# Design review: an antibody Fv against a bacterial VOC family protein

The target is a bacterial VOC family protein: MAQFRFCYFTPLYDETVAFYRDGMGFPLIESWDRHADDRGSLFQAASGIIEVIVRPQGPSSHLWDDRPPQGACMVIEVADVDDTHRRCVARKLPVTQPLTNQSWGHRSFCVREPNGLTLYLFSELSRPLA

The starting Fv, with each chain numbered sequentially: VH: QVQLKQSDAELVKPGASVKISCKASGYKYNFGIAHWVKQKPEQGLDWIGYIELLYGQIKYNEKFKDKVTLTADKSSSTASMHLNSLTSEDSAVYFCKRQFVLLKYWGQGTTLTVSS VL: DILMTQSHKFMSTSVGDRVSITCKASQDIDDLLAWYQQKPGRSPKVLIYSASKRYTGVPDRFTGSGSGTDFTLTISNVQSEDLTDYFCQQDYPDPETFGVGTKLELK

Folding the sequences together gives this model.
Amino acid sequence: MAQFRFCYFTPLYDETVAFYRDGMGFPLIESWDRHADDRGSLFQAASGIIEVIVRPQGPSSHLWDDRPPQGACMVIEVADVDDTHRRCVARKLPVTQPLTNQSWGHRSFCVREPNGLTLYLFSELSRPLA
Amino acid sequence: QVQLKQSDAELVKPGASVKISCKASGYKYNFGIAHWVKQKPEQGLDWIGYIELLYGQIKYNEKFKDKVTLTADKSSSTASMHLNSLTSEDSAVYFCKRQFVLLKYWGQGTTLTVSS
Amino acid sequence: DILMTQSHKFMSTSVGDRVSITCKASQDIDDLLAWYQQKPGRSPKVLIYSASKRYTGVPDRFTGSGSGTDFTLTISNVQSEDLTDYFCQQDYPDPETFGVGTKLELK
């Protein structure tokens, strides 16, 4: 089955990998480490893949803008958002929106990863409250 | 290698205020959080609160919220704790603890003595 | 606030022995518990995180176990440098709380 992959370059590779692997607990699917500026990792995030790559140095560094992605967030369904939230708080990840029952049928919270991207983590409410 | 350096021991009078600082070196970027912990002899450890260094979130233990103000300065990689209206009950060793995800680094501690 | 109880303030042991230090949480904290070692005049040093995972550089004679409310730090083949203080700490919910510690002493 084809899978969506969101890929970005980061000057904060080790920190970003630790965020997904150790902070979020997302399974590492694949990684490579050929040399200091040729490293990457793929993480399973629900039905999709998040790919994080060392930002290239030298002549090719202009291939990607240094500014973090803007106007976007990653919406990720998890099986148990309460457990996910407990672990994120214990890991002291930057929660930017507290765990809340939303009027649109989600129980959700937001965290921010080291490069400034927002993750919106949710589980479906089994039945909307009146 | 990450190293945390806290400010020197302080001897102060009751009613005064004090600032205890914690500077990190060996970090390339200021991520994670800075916790503060109080230790009195034979009373164990009390968690005071934390400040998140990148986005500025602060959390206080309710028992310290009127005693303590936490700040951080990204440009100097320094977290600071301000203690007000000091009494003899504030005499303790104060630790900073820097946490990034599962990694935890402790400062050497700062001894505060409040004496008339 | 979650009360972390270490029932023994002092425990006596001999070099080479196996010792277990216990910690009980007043409510279910899953595996969100850390163990620390603290030598006199020094800062705490993390040994175990997530109840059972050894921190980098910690000798394999230190083992953490348990989940829920009952947790154990086991030291096999006790060394003379291990004769010091040990604390448990719960990581969530806030406020984080610590056990009062257990001092491991030479018999």

All structures and binding effects are computed predictions, not measurements.

## CDR-H3 and the light-chain loops

The first candidate is H:Val101Ile, in CDR-H3, where valine rests against the target's Asp22 (H: and L: mark the binder's heavy and light chains; target residues have no prefix). Predicted binding is greatly improved, and this becomes the template, the base for further edits. Isoleucine keeps Asp22 and also reaches Ala18, Arg91 and Leu93, so its extra carbon probably fills space between the target's helices. Elsewhere, CDR-H1 trades its Leu12 contacts for backbone hydrogen bonds to Glu15.

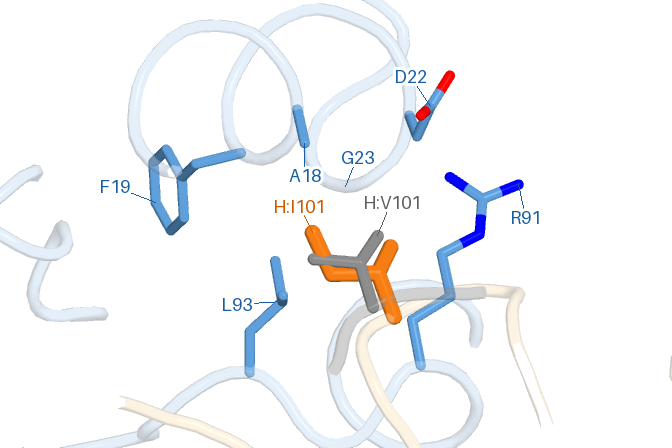
H:Val101Ile among Ala18, Asp22, Arg91 and Leu93, with the old side chain gray, the new one orange and target residues blue. Only one of the repeated predictions is pictured each time, with dashes for its possible hydrogen bonds; a bond that most other predictions lack is treated as absent in the text.

L:Asp91Val replaces a CDR-L3 aspartate that only grazes Ala90 and Lys92. The candidate ranks lower and is set aside. The valine's backbone hydrogen-bonds to Lys92, but a nonpolar side chain may be a poor neighbor for that lysine's charge.

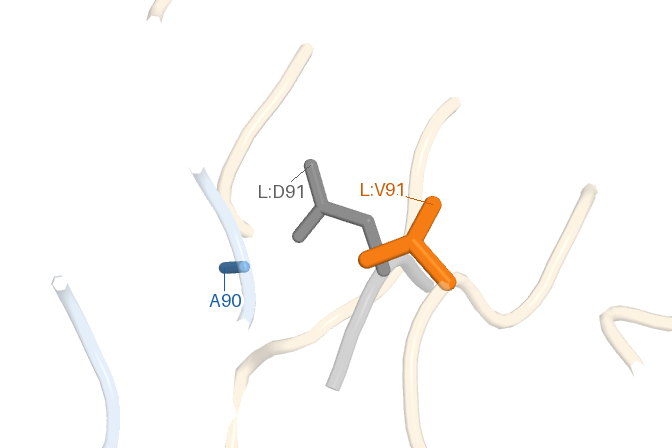
L:Asp91Val beside Ala90.

H:Gln57Lys + L:Asp30Ser + L:Glu96Arg alters a glutamine that brushes Val95, an aspartate near Asp83 that pairs with Arg86, and a glutamate salt-bridged to Lys92. Predicted affinity falls sharply, and the template stays. The complex cannot be modelled reliably, so its contacts are unknown. Turning a partner of Lys92 positive is a plausible cause, though that edit is not isolated.

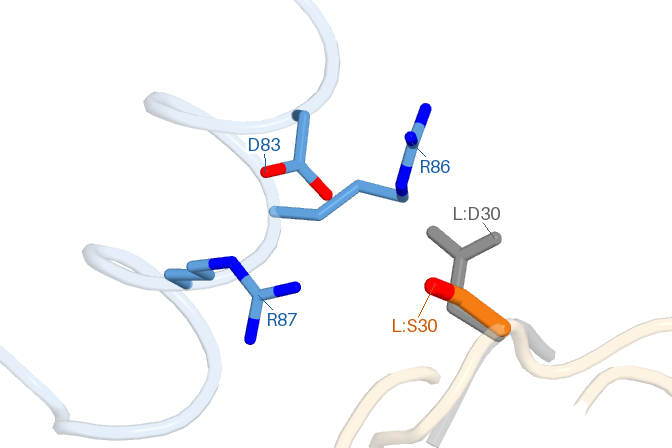
L:Asp30Ser with Asp83, Arg86 and Arg87.

In H:Ile33Thr + L:Leu32Tyr + L:Asp91Asn, the outgoing isoleucine touches Lys92, the leucine lies against Arg86 and Ala90, and the aspartate skims Ala90 and Lys92. The result is a better predicted binder, and all three edits enter the template. Tyrosine adds contact with Arg87 and a hydrogen bond to its backbone, while threonine and asparagine keep their predecessors' contacts. The heavy chain gains packing against Phe19, Pro94 and Pro114, and L:Asp31 loses its salt bridge to Arg87. Broader packing may explain the gain, but no single edit can be credited.

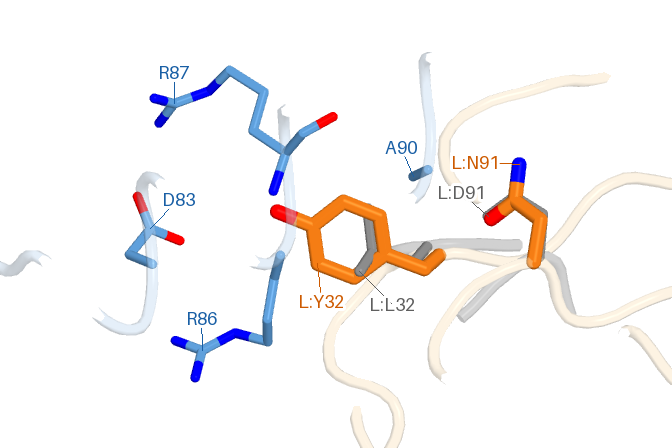
L:Leu32Tyr + L:Asp91Asn near Arg86, Arg87 and Ala90.

L:Asp30Tyr + L:Tyr92Trp changes a CDR-L1 aspartate close to the like-charged Asp83 and a CDR-L3 tyrosine that hydrogen-bonds to His85 and contacts Arg86 and Val89. Predicted affinity rises, and both edits are carried forward. The new L:Tyr30 lies against Arg86, while tryptophan keeps Arg86 and Val89 without the His85 bond. Relief of repulsion and more aromatic surface against this helix may both contribute.

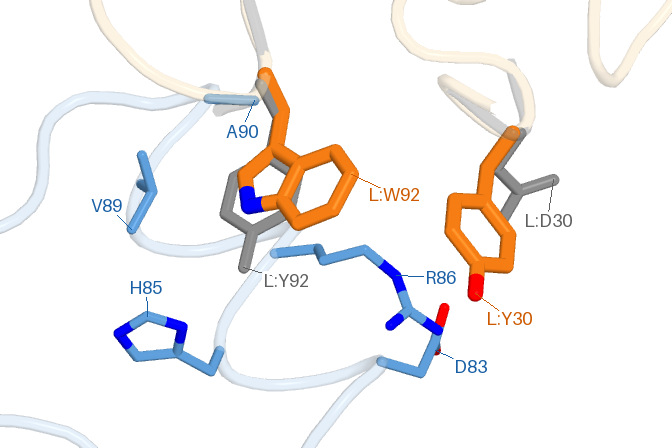
L:Asp30Tyr + L:Tyr92Trp with Asp83, His85, Arg86 and Val89.

## Around Lys92 and the Glu15 helix

H:His35Lys + L:Asn91Glu edits a CDR-H1 histidine that touches Lys92 and an asparagine at the fringe of Ala90 and Lys92. The pair is predicted to be strongly deleterious and is dropped. The new lysine puts a positive charge next to Lys92, while the glutamate remains peripheral and forms no salt bridge. Repulsion between the lysines is a likely contributor.

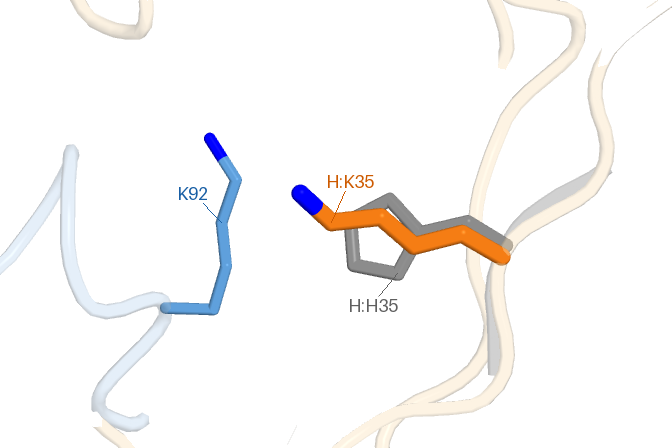
H:His35Lys beside Lys92.

H:Tyr29Arg + H:Leu102Phe + L:Glu96Asn replaces a tyrosine against Glu15, a leucine against Arg91 and the glutamate paired with Lys92. This candidate ranks far lower than the template. Arginine finds no stable partner, phenylalanine adds contact with Asp22, and asparagine offers Lys92 only a hydrogen bond. Losing the salt bridge may be costly, although the other edits could share the blame.

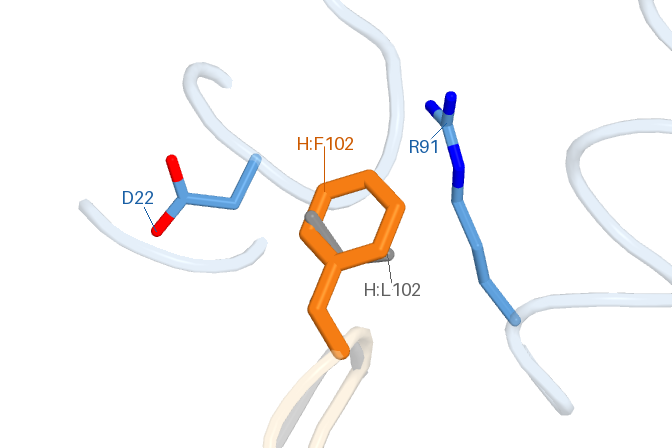
H:Leu102Phe with Asp22 and Arg91.

Next is H:Asn30Pro + H:Phe31Tyr + H:Ile101Leu. Both CDR-H1 residues hydrogen-bond to Glu15 through their backbones, the phenylalanine sits among Phe19, Leu93, Pro94 and Pro114, and the isoleucine spans Ala18, Asp22 and Arg91. Predicted binding is reduced, so none is kept. Proline, lacking a backbone NH, merely touches Glu15. Tyrosine bonds to the Glu15 backbone but leaves Phe19, Leu93 and Pro94, and leucine misses Arg91. A poorer nonpolar fit at either site could account for the loss.

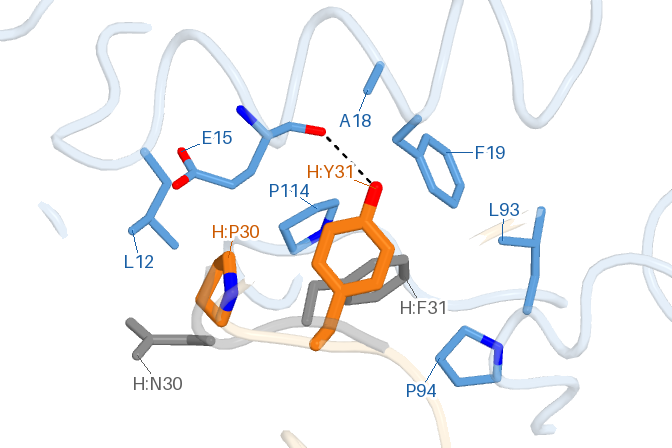
H:Asn30Pro + H:Phe31Tyr with Glu15, Phe19, Leu93, Pro94 and Pro114.

## The heavy-chain loops, from Arg112 to Ala90

H:Asn30Arg + H:Tyr55Phe changes the asparagine whose backbone bonds to Glu15 and a CDR-H2 tyrosine that lies on Pro94 and Arg112 and bonds to the backbones of Glu113 and Gly116. Predicted binding is essentially unchanged, and the template stands. Arginine gains a salt bridge to Glu15 and contacts with Pro11 and Leu12. Phenylalanine packs along the same stretch as tyrosine without its hydrogen bonds. Either these polar contacts matter little or their effects cancel.

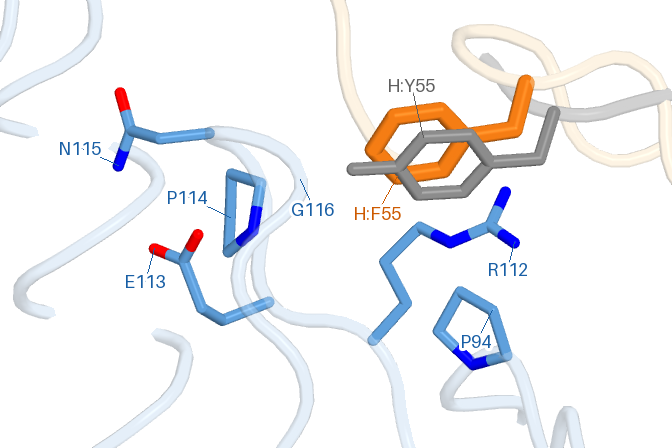
H:Tyr55Phe with Pro94, Arg112, Glu113 and Gly116.

H:Tyr29Ser + H:Tyr55Ile removes two rings, one against Glu15 and the other against Pro94 and Arg112. The pair is predicted to be neutral and is not adopted. Serine still touches Glu15, isoleucine keeps only Pro94, and neighboring H:Leu54 picks up Pro94 and Arg112, perhaps compensating. The CDR-H1 backbone bonds to Glu15 disappear without evident cost.

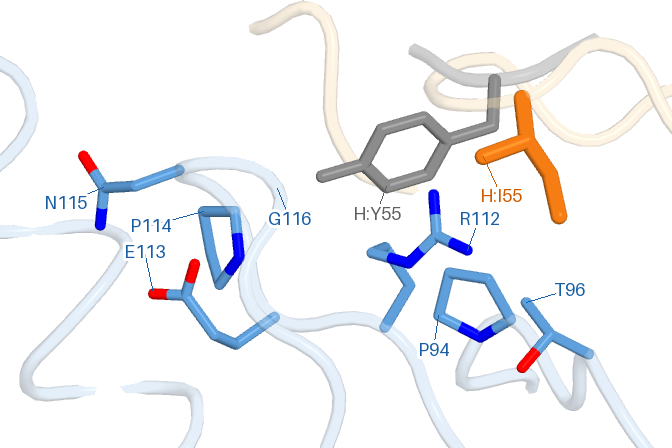
H:Tyr55Ile with Pro94, Thr96 and Arg112.

H:Phe100Arg swaps out a CDR-H3 ring that rests on Glu15 and Ala18. It gives a poorer predicted binder and is discarded. Despite the nearby glutamate, arginine makes no lasting target contact, and H:Phe31 loses Phe19. This spot on the helix seems to favor nonpolar packing over a flexible, charged side chain.

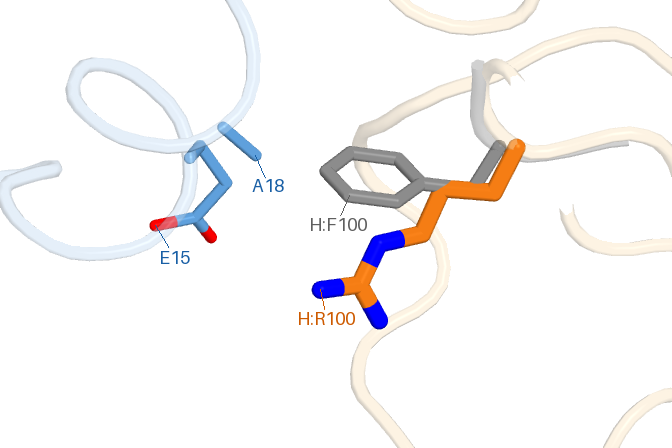
H:Phe100Arg beside Glu15 and Ala18.

H:Gln99Phe replaces the adjacent glutamine, which hydrogen-bonds to the Ala90 backbone and touches Lys92. Predicted affinity falls steeply, leaving the template in place. Phenylalanine still meets Lys92 but cannot make the hydrogen bond, and H:Tyr50 loses its contact with that lysine. The ring probably leaves a backbone group unpaired and disturbs the fit around Lys92.

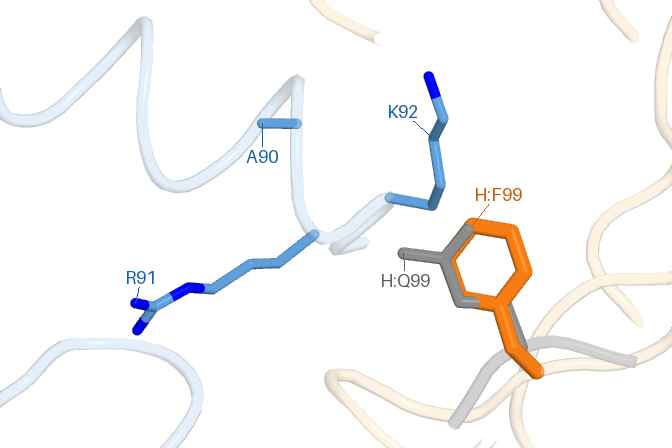
H:Gln99Phe with Ala90, Arg91 and Lys92.

## The Arg86 helix, the Pro94 loop and Glu15

L:Tyr32Asn shrinks the CDR-L1 tyrosine that covers Arg86, Arg87 and Ala90 and bonds to the Arg87 backbone. The candidate ranks about level with the template, which is retained. Asparagine makes only glancing contact with Arg86 and Ala90. The contacts do not explain this tolerance, which cautions against crediting the tyrosine for the earlier gain.

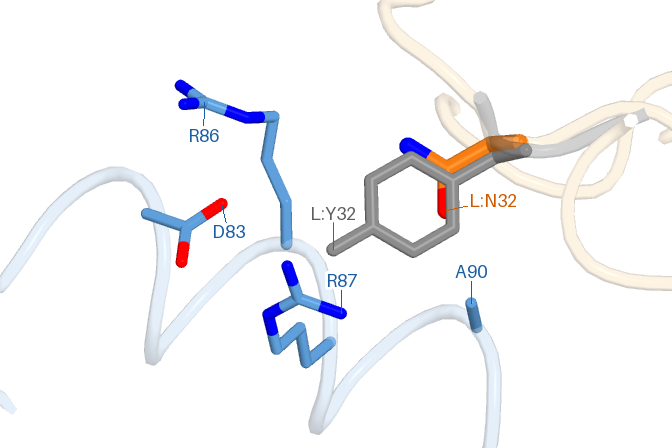
L:Tyr32Asn near Arg86, Arg87 and Ala90.

H:Tyr55Gln changes only the tyrosine that contacts Pro94, Arg112 and the Glu113 and Gly116 backbones. Predicted affinity holds roughly steady, and the edit is not taken up. Glutamine lies against Thr96 and Arg112, H:Leu54 reaches Pro94, and CDR-H1 shifts contacts from Glu15 to Pro11 and Leu12. The ring and its hydrogen bonds appear dispensable.

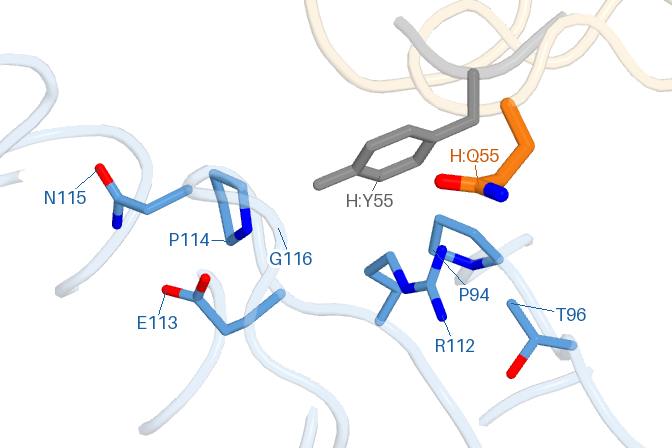
H:Tyr55Gln with Pro94, Thr96 and Arg112.

H:Glu52Gln + H:Tyr55Thr + L:Trp92Tyr alters that tyrosine again, along with a glutamate against Pro94 and the tryptophan against Arg86 and Val89. The combination is predicted to be neutral, so the template stays. Glutamine adds a hydrogen bond to the Lys92 backbone, threonine scarcely reaches Pro94 and Thr96, and the restored L:Tyr92 keeps the tryptophan's partners. Either ring may therefore serve at that light-chain position.

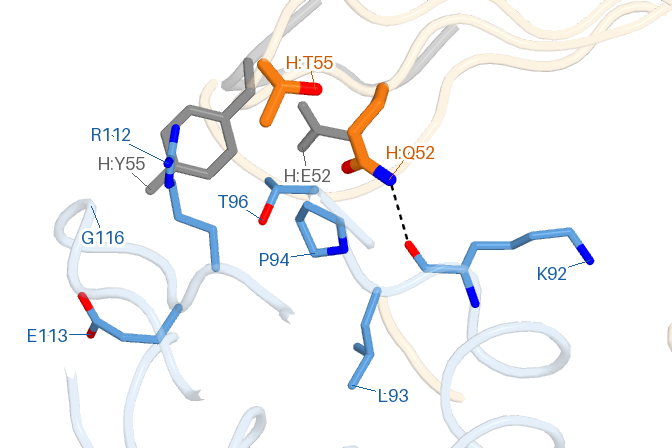
H:Glu52Gln + H:Tyr55Thr with Lys92, Pro94, Thr96 and Arg112.

H:Tyr29Arg + L:Tyr30Glu replaces tyrosines that touch Glu15 and Arg86, respectively. Predicted binding is greatly reduced, and neither edit is kept. Arginine still contacts Glu15, while glutamate forms a salt bridge with Arg86 but returns a negative charge to the vicinity of Asp83. That repulsion may matter, yet H:Tyr29Arg also appears in an earlier large loss, so the cause is unresolved.

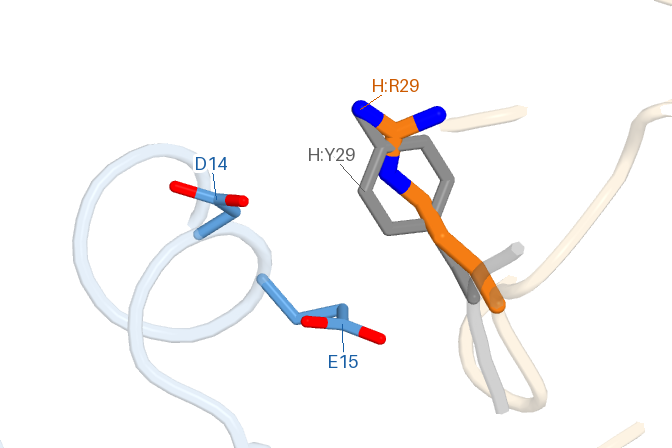
H:Tyr29Arg beside Asp14 and Glu15.

L:Tyr32Phe removes the hydroxyl from the ring that lies on Arg86, Arg87 and Ala90 and bonds to the Arg87 backbone. Predicted binding is about unchanged, and the template keeps its tyrosine. Phenylalanine preserves the packing, and L:Asp31 regains its salt bridge to Arg87. As with asparagine here, the lost hydrogen bond seems to count for little.

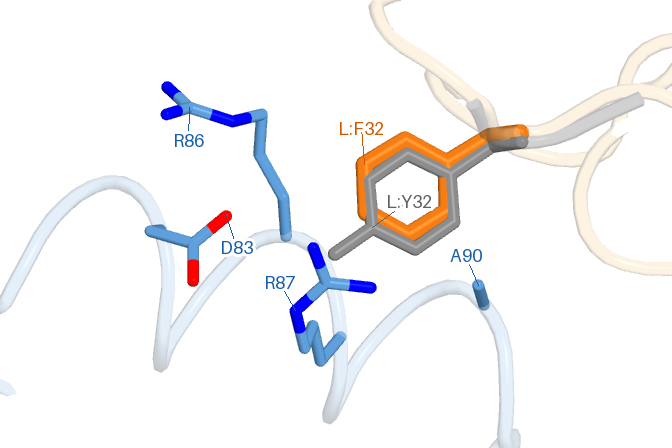
L:Tyr32Phe near Arg86, Arg87 and Ala90.

## The interface as a whole

The best design carries H:Ile33Thr + H:Val101Ile + L:Asp30Tyr + L:Leu32Tyr + L:Asp91Asn + L:Tyr92Trp. It is a far better predicted binder than the starting Fv, and its interface is modelled with confidence.

Its sequence: VH: QVQLKQSDAELVKPGASVKISCKASGYKYNFGTAHWVKQKPEQGLDWIGYIELLYGQIKYNEKFKDKVTLTADKSSSTASMHLNSLTSEDSAVYFCKRQFILLKYWGQGTTLTVSS VL: DILMTQSHKFMSTSVGDRVSITCKASQDIYDYLAWYQQKPGRSPKVLIYSASKRYTGVPDRFTGSGSGTDFTLTISNVQSEDLTDYFCQQNWPDPETFGVGTKLELK

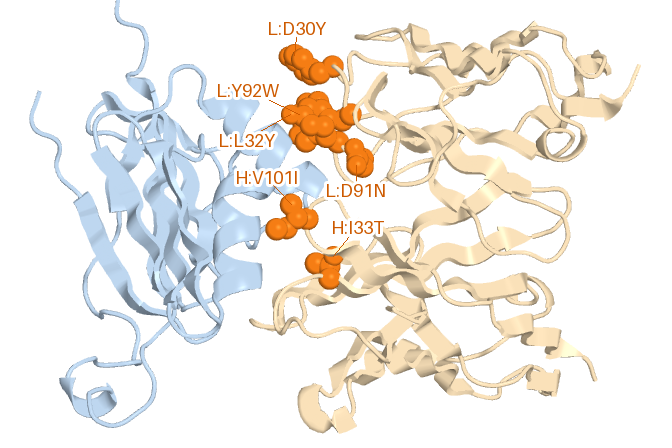
The final complex, with the target pale blue, the binder pale orange and side chains that differ from the start as orange spheres.

The predictions favor a binder that surrounds Lys92 with acidic and polar side chains. L:Asp94 and L:Glu96 supply salt bridges, H:Thr33, H:His35 and H:Tyr50 line the site, and H:Gln99 hydrogen-bonds to the nearby Ala90 backbone. Along the helix from Glu15 to Asp22, they favor well-fitted nonpolar groups: H:Ile101, the only gain traced to a single edit, H:Phe100 and probably H:Phe31. Against Arg86 and Val89, uncharged aromatics such as L:Tyr30 and L:Trp92 look suitable, though that evidence comes from combined edits.

H:Tyr55 and L:Tyr32 accept every replacement tried despite their many contacts, and the backbone bonds to Glu15 can go without a predicted penalty. Single edits argue against a bulky ring in place of H:Gln99, arginine in place of H:Phe100 and valine at light-chain position 91. Combined edits suggest, less certainly, avoiding new positive charge near Lys92, removal of L:Glu96, an acid beside Asp83 and arginine in place of H:Tyr29.